# Editing a minibinder against a restriction endonuclease

A serine sits midway along an exposed helix of the target, a restriction endonuclease from Pseudomonadota, with charged residues toward one end of the helix and a β-strand running alongside. A 66-residue minibinder was modelled across this surface and edited one residue at a time. All structures and binding effects described here were computed, and none was measured.

Target sequence: MALTKAQIQDVAERICSILASHAAHGLATSSLEGMGEITLRDSMVVAAAAAGSEQKQAWVLTREVLPTGWTDSAVDLTIYRRGNNDELREVGAVELKWWRQEDKGNASNRRRDLVKDFIRAGALYPSMESFSFVALLSTEVSWDTTTATRQADQPAMELVSGADSQKWKIEDLKGCPAIRGALHSLNGRVPIPNIFHTKVLATLDLHLASGRTAFARVWSVNKPQRTKVLSKDDVKKLLK

Starting binder sequence: MKYKVTAEEKDGKIIKFKVDGEDFTAKYTVDGKDYYLTAKDGIITLSEDNKSLKLLIYFIEYLMLQ

In silico complex, binder last:
């Protein structure tokens, strides 16, 4: 049974709030530097389970699922609903990213890796039948330095930073190093859509009195019904 | 002790939140609207609506699990 838009929004809000709460706790206890994405993934799973329980859903939450037809590219969290005869039906998926280090040398890798997550999330489901989320936890400094406007990735980063809904057309973005690196990494492994849309579902900015900050954002990622999957030759032409 | 949250109830409704922890300001942006949650001197102040309360509850749920 498909979720309503309000139910999907509620999942995103709960995930966003749990990421921000996780950061607040880690900052307050001085343990944030020691925490990795694995710890955040566990918290995200708890948030999704809580959303499902409040919505009275019979969800099965599975980590590190390799989607049918993908190679070497498992999804962080996949949510199923158990139907009749133990049949599992996909409800949604979440990809998680954590930008905790302010080292400027990581910005280009962060841009490429986030773009990879958007492309992977856009490759998963038809629009409106299942949700596909990208969730980010970052410091304010890491967010600002990674998404800064005066660099070669500016066209893509304007879409990342943009409010509400943004359209990603891969052909128009092929000059961006983050796009080119993501295409190189995903070609032959994931069915890359030529067009997808991101929509910001929730954002939290947290400022502690100590001056420490956390920034959390959840996007939904959807592809249009008439989306072309780029062939290996299509990708080769774009990278030429 | 970094965060300890308690709630006051009256007639089955939560009327006040107290936080034993560091002051903070949180701004939630949902559906183009900003909602604020501020913890200062042990008192949580919210933007005026049910969405802010819902987001606060989600935020506190995690902190209380720690």
């Amino acid at each position: 049974m498909a979720l309503t838009k309000a139910q999907i929004q509620d999942v995103a809000e709960r995930i966003c709030s749990i990421l921000a709460s996780h950061a607040a706790h880690g900052l307050a206890t001085s343990s944030l530097e020691g925490m990795g994405e694995i710890t955040l993934r566990d918290s995200m799973v708890v948030a999704a389970a809580a959303a499902g329980s409040e919505q009275k859903q019979a969800w099965v939450l599975t980590r590190e699922v390799l989607p049918t037809g993908w190679t070497d590219s498992a999804v962080d969290l996949t949510i199923y609903r158990r139907g009749n005869n133990d049949e599992l039906r996909e409800v949604g998926a979440v990809e998680l990213k954590w930008w905790r280090q302010e080292d400027k040398g990581n910005a280009s890798n962060r841009r490429r890796d986030l773009v990879k997550d958007f492309i992977r999330a856009g490759a998963l489901y038809p629009s409106m039948e299942s949700f596909s989320f990208v969730a980010l936890l970052s410091t304010e400094v890491s967010w600002d330095t990674t998404t800064a406007t005066r660099q070669a990735d500016q066209p893509a980063m304007e879409l990342v930073s943009g409010a509400d809904s943004q359209k990603w057309k891969i052909e128009d973005l092929k000059g961006c190093p983050a796009i080119r690196g993501a295409l190189h990494s995903l070609n032959g492994r994931v069915p890359i859509p030529n067009i997808f849309h991101t929509k910001v579902l929730a954002t939290l900015d947290l400022h502690l009195a100590s001056g420490r900050t956390a920034f959390a954002r959840v996007w939904s990622v959807n592809k249009p019904q008439r989306t072309k999957v780029l062939s290996k030759d299509d990708v080769k032409k774009l990278l030429k | 002790m970094k965060y300890k949250v308690t709630a006051e109830e009256k007639d089955g409704k939560i009327i006040k939140f107290k936080v034993d922890g560091e002051d903070f300001t949180a701004k939630y942006t949902v559906d183009g609207k900003d909602y604020y949650l501020t913890a200062k001197d042990g008192i949580i102040t919210l933007s005026e609506d049910n969405k802010s309360l819902k987001l606060l509850i989600y935020f506190i749920e995690y902190l209380m699990l720690q």

In the starting model, the binder's third strand paired with the target strand through backbone hydrogen bonds to T203, D205 and H207. The binder's helix lay against the target helix that carries the serine, S17. Each design was compared with the baseline, meaning the best design up to that point.

## Design 1

Changing Y to F at position 28, in the binder's third strand, came out ahead in the prediction. The tyrosine had rested against target S17 and L204 and hydrogen-bonded to S17. The phenylalanine gave up that bond and touched target C16, S17, A20 and L204, while binder L55 and F59 gained backbone hydrogen bonds with the serine. A reasonable inference is that the hydroxyl cost more to bury in this largely nonpolar spot than its bond repaid. F28 was carried forward.

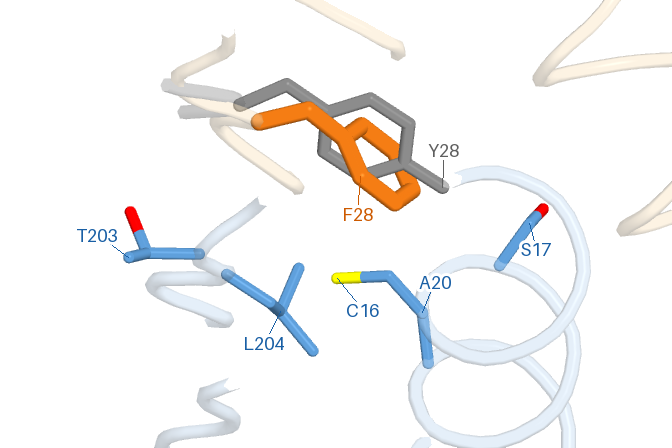
Y to F at position 28, with the old side chain in gray, the new one in orange, and target C16, S17, A20, T203 and L204 in blue. In every panel, a dashed line is a polar contact in that particular model; a bond that most other predictions lack is treated as absent in the text.

## Design 2

An edit of K to Q at position 16, in the binder's second strand, left the ranking about level. Neither side chain made steady contact with the target, so the lost charge probably mattered little to the interface. The baseline kept its lysine.

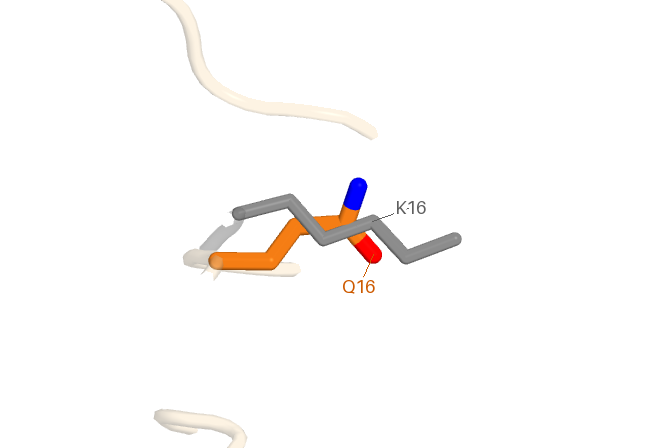
K to Q at position 16, with no target residue near enough to draw.

## Design 3

In the binder's helix, Y to W at position 58 was computed to be neutral. Tryptophan lay against target E13, R14 and S17 as tyrosine had, but lacked the hydrogen bond to target D10. The larger ring found no new partners and was not adopted.

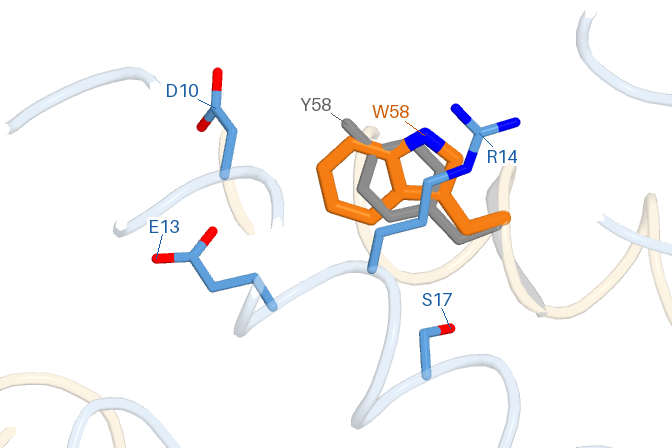
Y to W at position 58, beside target D10, E13, R14 and S17.

## Design 4

The design with E to H at position 22, in the loop before the binder's third strand, ranked far worse. The glutamate had touched target L208, hydrogen-bonded to S210 and to the backbone of A209 and S210, and formed a salt bridge with R212. Histidine lost all of this and met only target A28. A carboxylate can accept several hydrogen bonds while pairing with a positive charge, which a mostly neutral ring presumably could not imitate. E22 stayed.

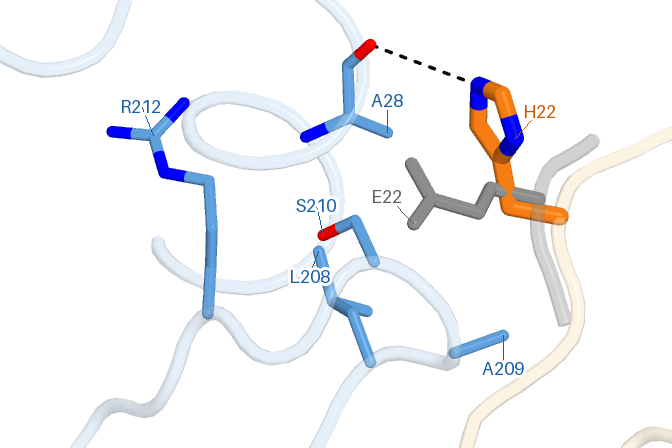
E to H at position 22, with target A28, L208, A209, S210 and R212.

## Design 5

Little changed in the prediction with Y to S at position 3, in a binder loop. The ring had leaned on target A24, H25 and A28, whereas serine made no lasting contact. Binder F24 picked up target A24, and binder E22 settled against target A209 and S210, which may have offset the loss. The baseline stood.

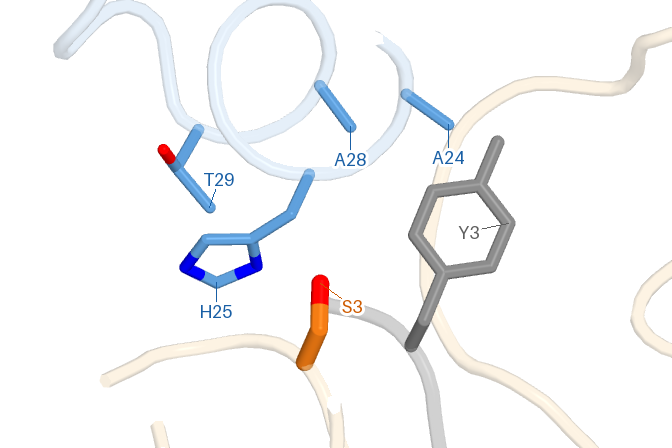
Y to S at position 3, near target A24, H25, A28 and T29.

## Design 6

Editing E to Y at position 61, in the binder's helix, was expected neither to help nor to hurt. The salt bridge to target R14 disappeared, and the tyrosine found no steady partner. Binder Y58 gained a hydrogen bond to that arginine, perhaps compensating. The edit was set aside.

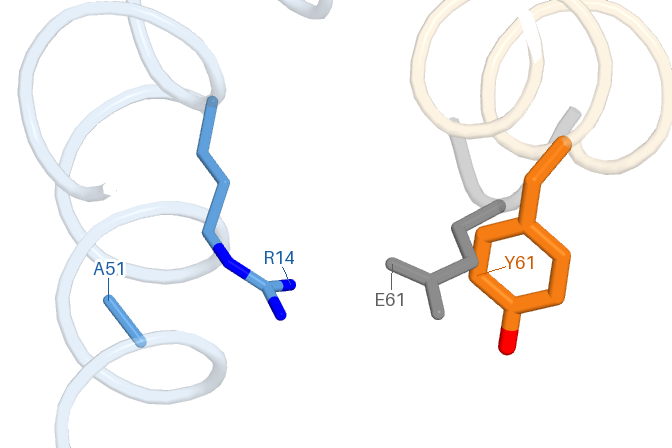
E to Y at position 61, with target R14 and A51.

## Design 7

With Y to L at position 58, the binder ranked about the same. Of the tyrosine's target partners, D10, E13, R14 and S17, leucine retained only R14. Contacts shifted elsewhere too: binder F28 lost its hold on the target helix, while binder F59 reached target L204 and binder Y62 reached target S17. These gains and losses may have balanced, and Y58 remained.

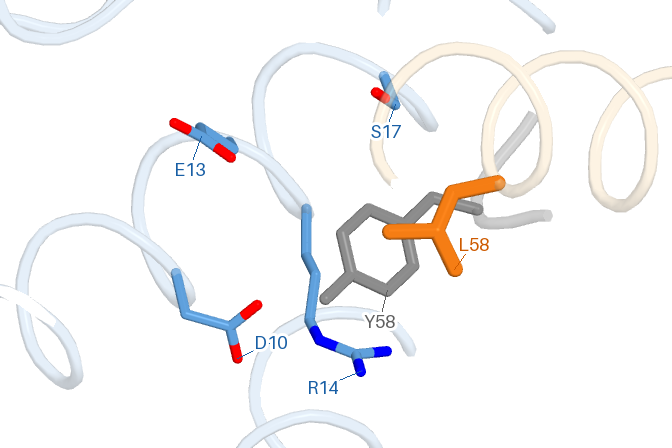
Y to L at position 58, alongside target D10, E13, R14 and S17.

## Design 8

Changing F to R at position 24, in the third strand, made the binder far less likely to bind, by the model. The phenylalanine had nestled against target L206 and L208. With arginine, the binder could not be placed reliably on the target, so no new contacts could be read. A charged group is probably a poor match for those leucines, which offer nothing to replace the water around it. The edit was dropped.

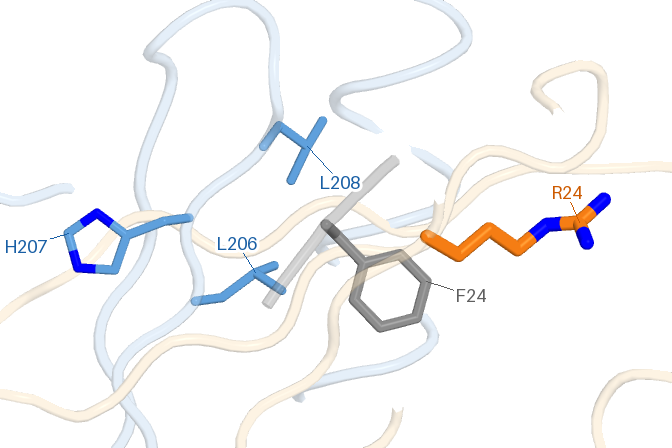
F to R at position 24, with the variant laid onto the baseline's pose beside target L206, H207 and L208.

## Design 9

Near the end of the binder's helix, L to Y at position 65 came out even with the baseline. Leucine had touched target V46, A47 and A50, and tyrosine reached only A50. The narrower contact carried no clear penalty, suggesting that this patch contributed little. L65 was retained.

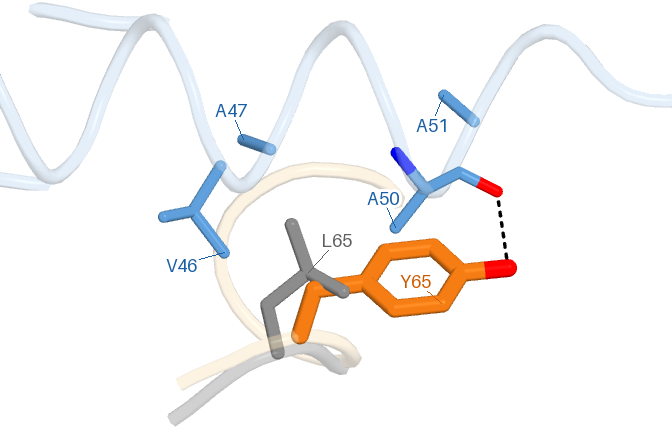
L to Y at position 65, near target V46, A47, A50 and A51.

## Design 10

The edit of Y to F at position 58 made no appreciable difference to the prediction. Removing the hydroxyl removed the hydrogen bond to target D10, while the ring still covered target E13, R14 and S17. Together with the tryptophan and leucine designs, this implied that the bond was dispensable. The baseline was unchanged.

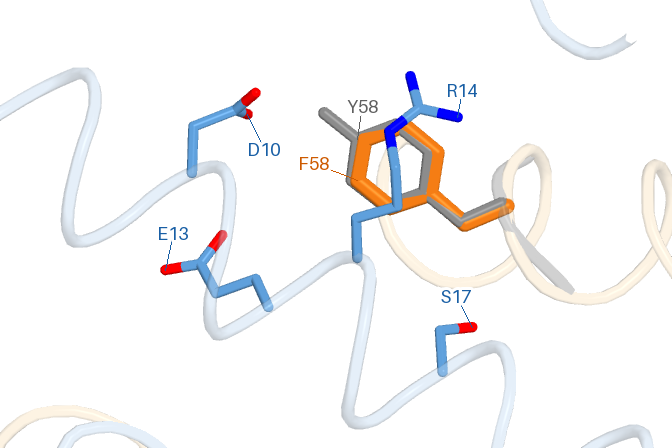
Y to F at position 58, with target D10, E13, R14 and S17.

## Design 11

In the binder's loop, E to V at position 22 was computed to be strongly unfavorable. Like histidine, valine touched only target A28, abandoning L208, A209, S210 and R212. New contacts elsewhere, including a salt bridge from binder K54 to target E13, did not rescue the design. Since such different replacements fared alike, the missing carboxylate was the likeliest cause. The glutamate was kept.

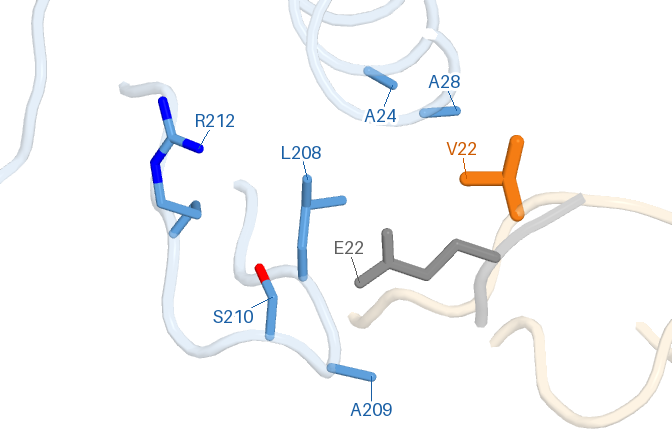
E to V at position 22, among target A24, A28, L208, A209, S210 and R212.

## Design 12

Changing L to A at position 46, in the binder's fifth strand, was expected to help. Neither residue made steady contact with the target. Elsewhere, binder E22 gained packing against target S210 and binder F24 against target A24, while binder Y3 left target A28. The smaller side chain may have let the binder settle differently, but the contacts did not establish a cause. A46 joined F28 in the baseline.

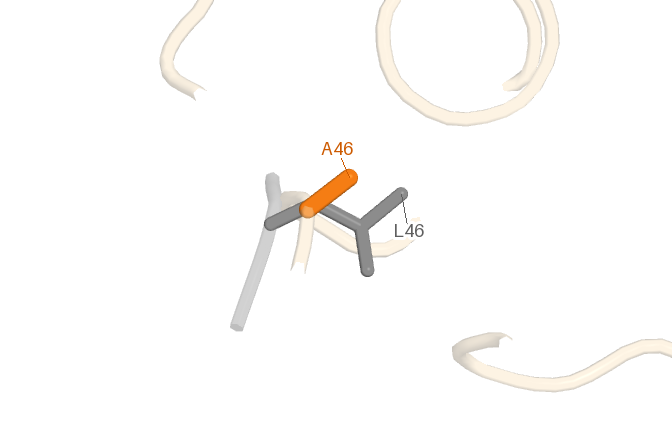
L to A at position 46, with no target residue close enough to appear.

## Design 13

The design carrying L to I at position 55, in the binder's helix, came out behind in the prediction. The backbone hydrogen bond with target S17 survived, but packing against target E13 was lost, and a new salt bridge between binder K54 and target D10 did not make up the difference. Isoleucine branches closer to the backbone than leucine, which may have suited both the helix and this contact less well. L55 stayed.

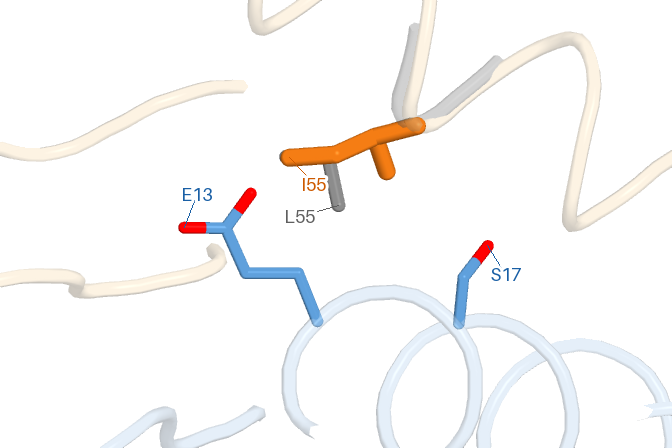
L to I at position 55, beside target E13 and S17.

## Design 14

Reverting F to Y at position 28, now with binder A46 present, ranked worse. The tyrosine touched target C16, S17, A20 and L204 just as phenylalanine had, and restored the hydrogen bond to S17. Because both rings had the same neighbors here, broader packing could not readily explain the preference for phenylalanine. A cost of burying the hydroxyl remained a plausible reading of both comparisons, and F28 was kept.

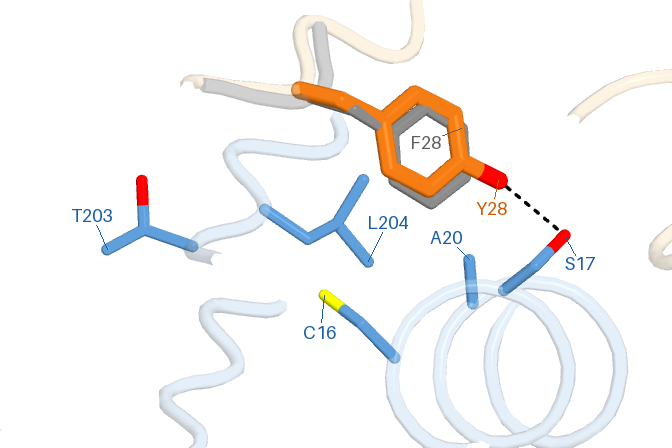
F to Y at position 28, among target C16, S17, A20, T203 and L204.

## Design 15

An edit of F to L at position 24 was expected to hurt. Leucine still met target L206 and L208 but no longer reached target A24, and binder L65 lost touch with target V46. The penalty was milder than with arginine, suggesting that nonpolar character met part of this site's needs and the ring's size or shape supplied more. The baseline kept F24.

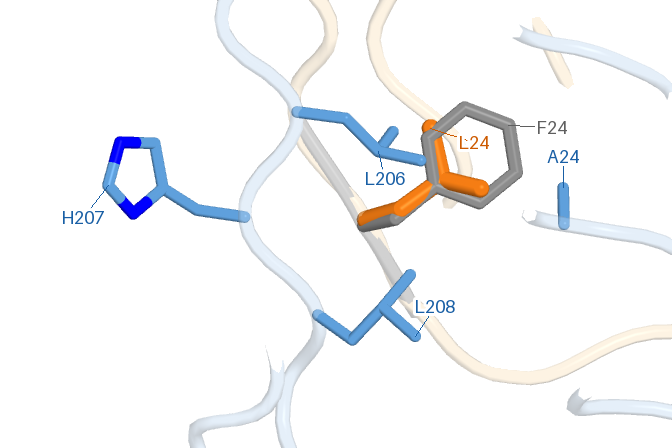
F to L at position 24, with target A24, L206, H207 and L208.

## Design 16

In the binder's third strand, K to Y at position 27 came out far behind in the prediction. Both residues lay against target D205 and shared a backbone hydrogen bond with it. The losses appeared elsewhere: binder F24 left target A24, binder F28 left target A20, and binder L55 lost its backbone hydrogen bond with target S17. The bulky ring may have shifted how the binder sat, although its own contacts did not explain so large a drop. The edit was discarded.

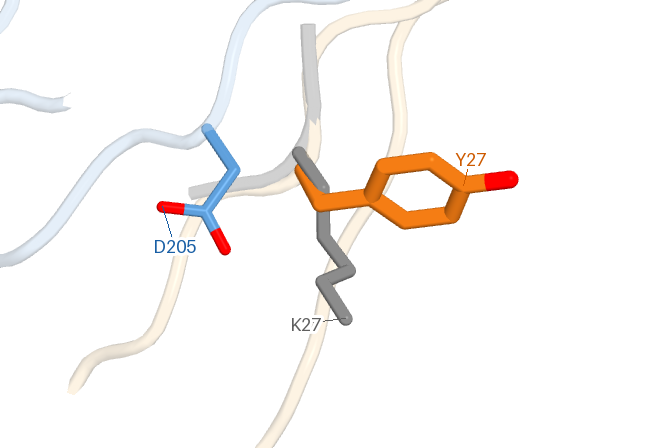
K to Y at position 27, next to target D205.

## The final design

Design 12 was the best overall. It combined Y to F at position 28 with L to A at position 46, ranked far better than the starting binder, and had a confidently predicted interface.

Final binder sequence: MKYKVTAEEKDGKIIKFKVDGEDFTAKFTVDGKDYYLTAKDGIITASEDNKSLKLLIYFIEYLMLQ

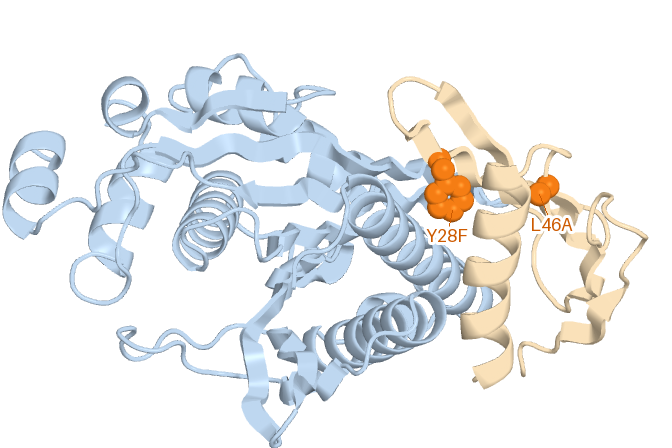
The whole final complex, with the target in pale blue, the binder in pale orange, and the side chains that differ from the start as orange spheres.

## What this target wants from a binder

The predictions favored a binder strand paired with target T203, D205 and H207 and carrying nonpolar rings: F24 against target A24, L206 and L208, and F28 against target C16, S17, A20 and L204. Just before that strand, they favored glutamate at binder position 22 to hydrogen-bond with the target loop at A209 and S210. They also preferred lysine to tyrosine at binder position 27, leucine to isoleucine at 55 beside target E13, and alanine to leucine at 46, away from the interface.

Binder positions 3, 16, 58, 61 and 65 tolerated the replacements tried. Binder F59 and Y62 lay against the target helix but were never edited, so their preferences remained unknown. By the model, the edits most to be avoided were removing the carboxylate at binder position 22, placing arginine at 24 and placing tyrosine at 27, followed by trading the ring at 24 for leucine, adding a hydroxyl at 28 and introducing isoleucine at 55.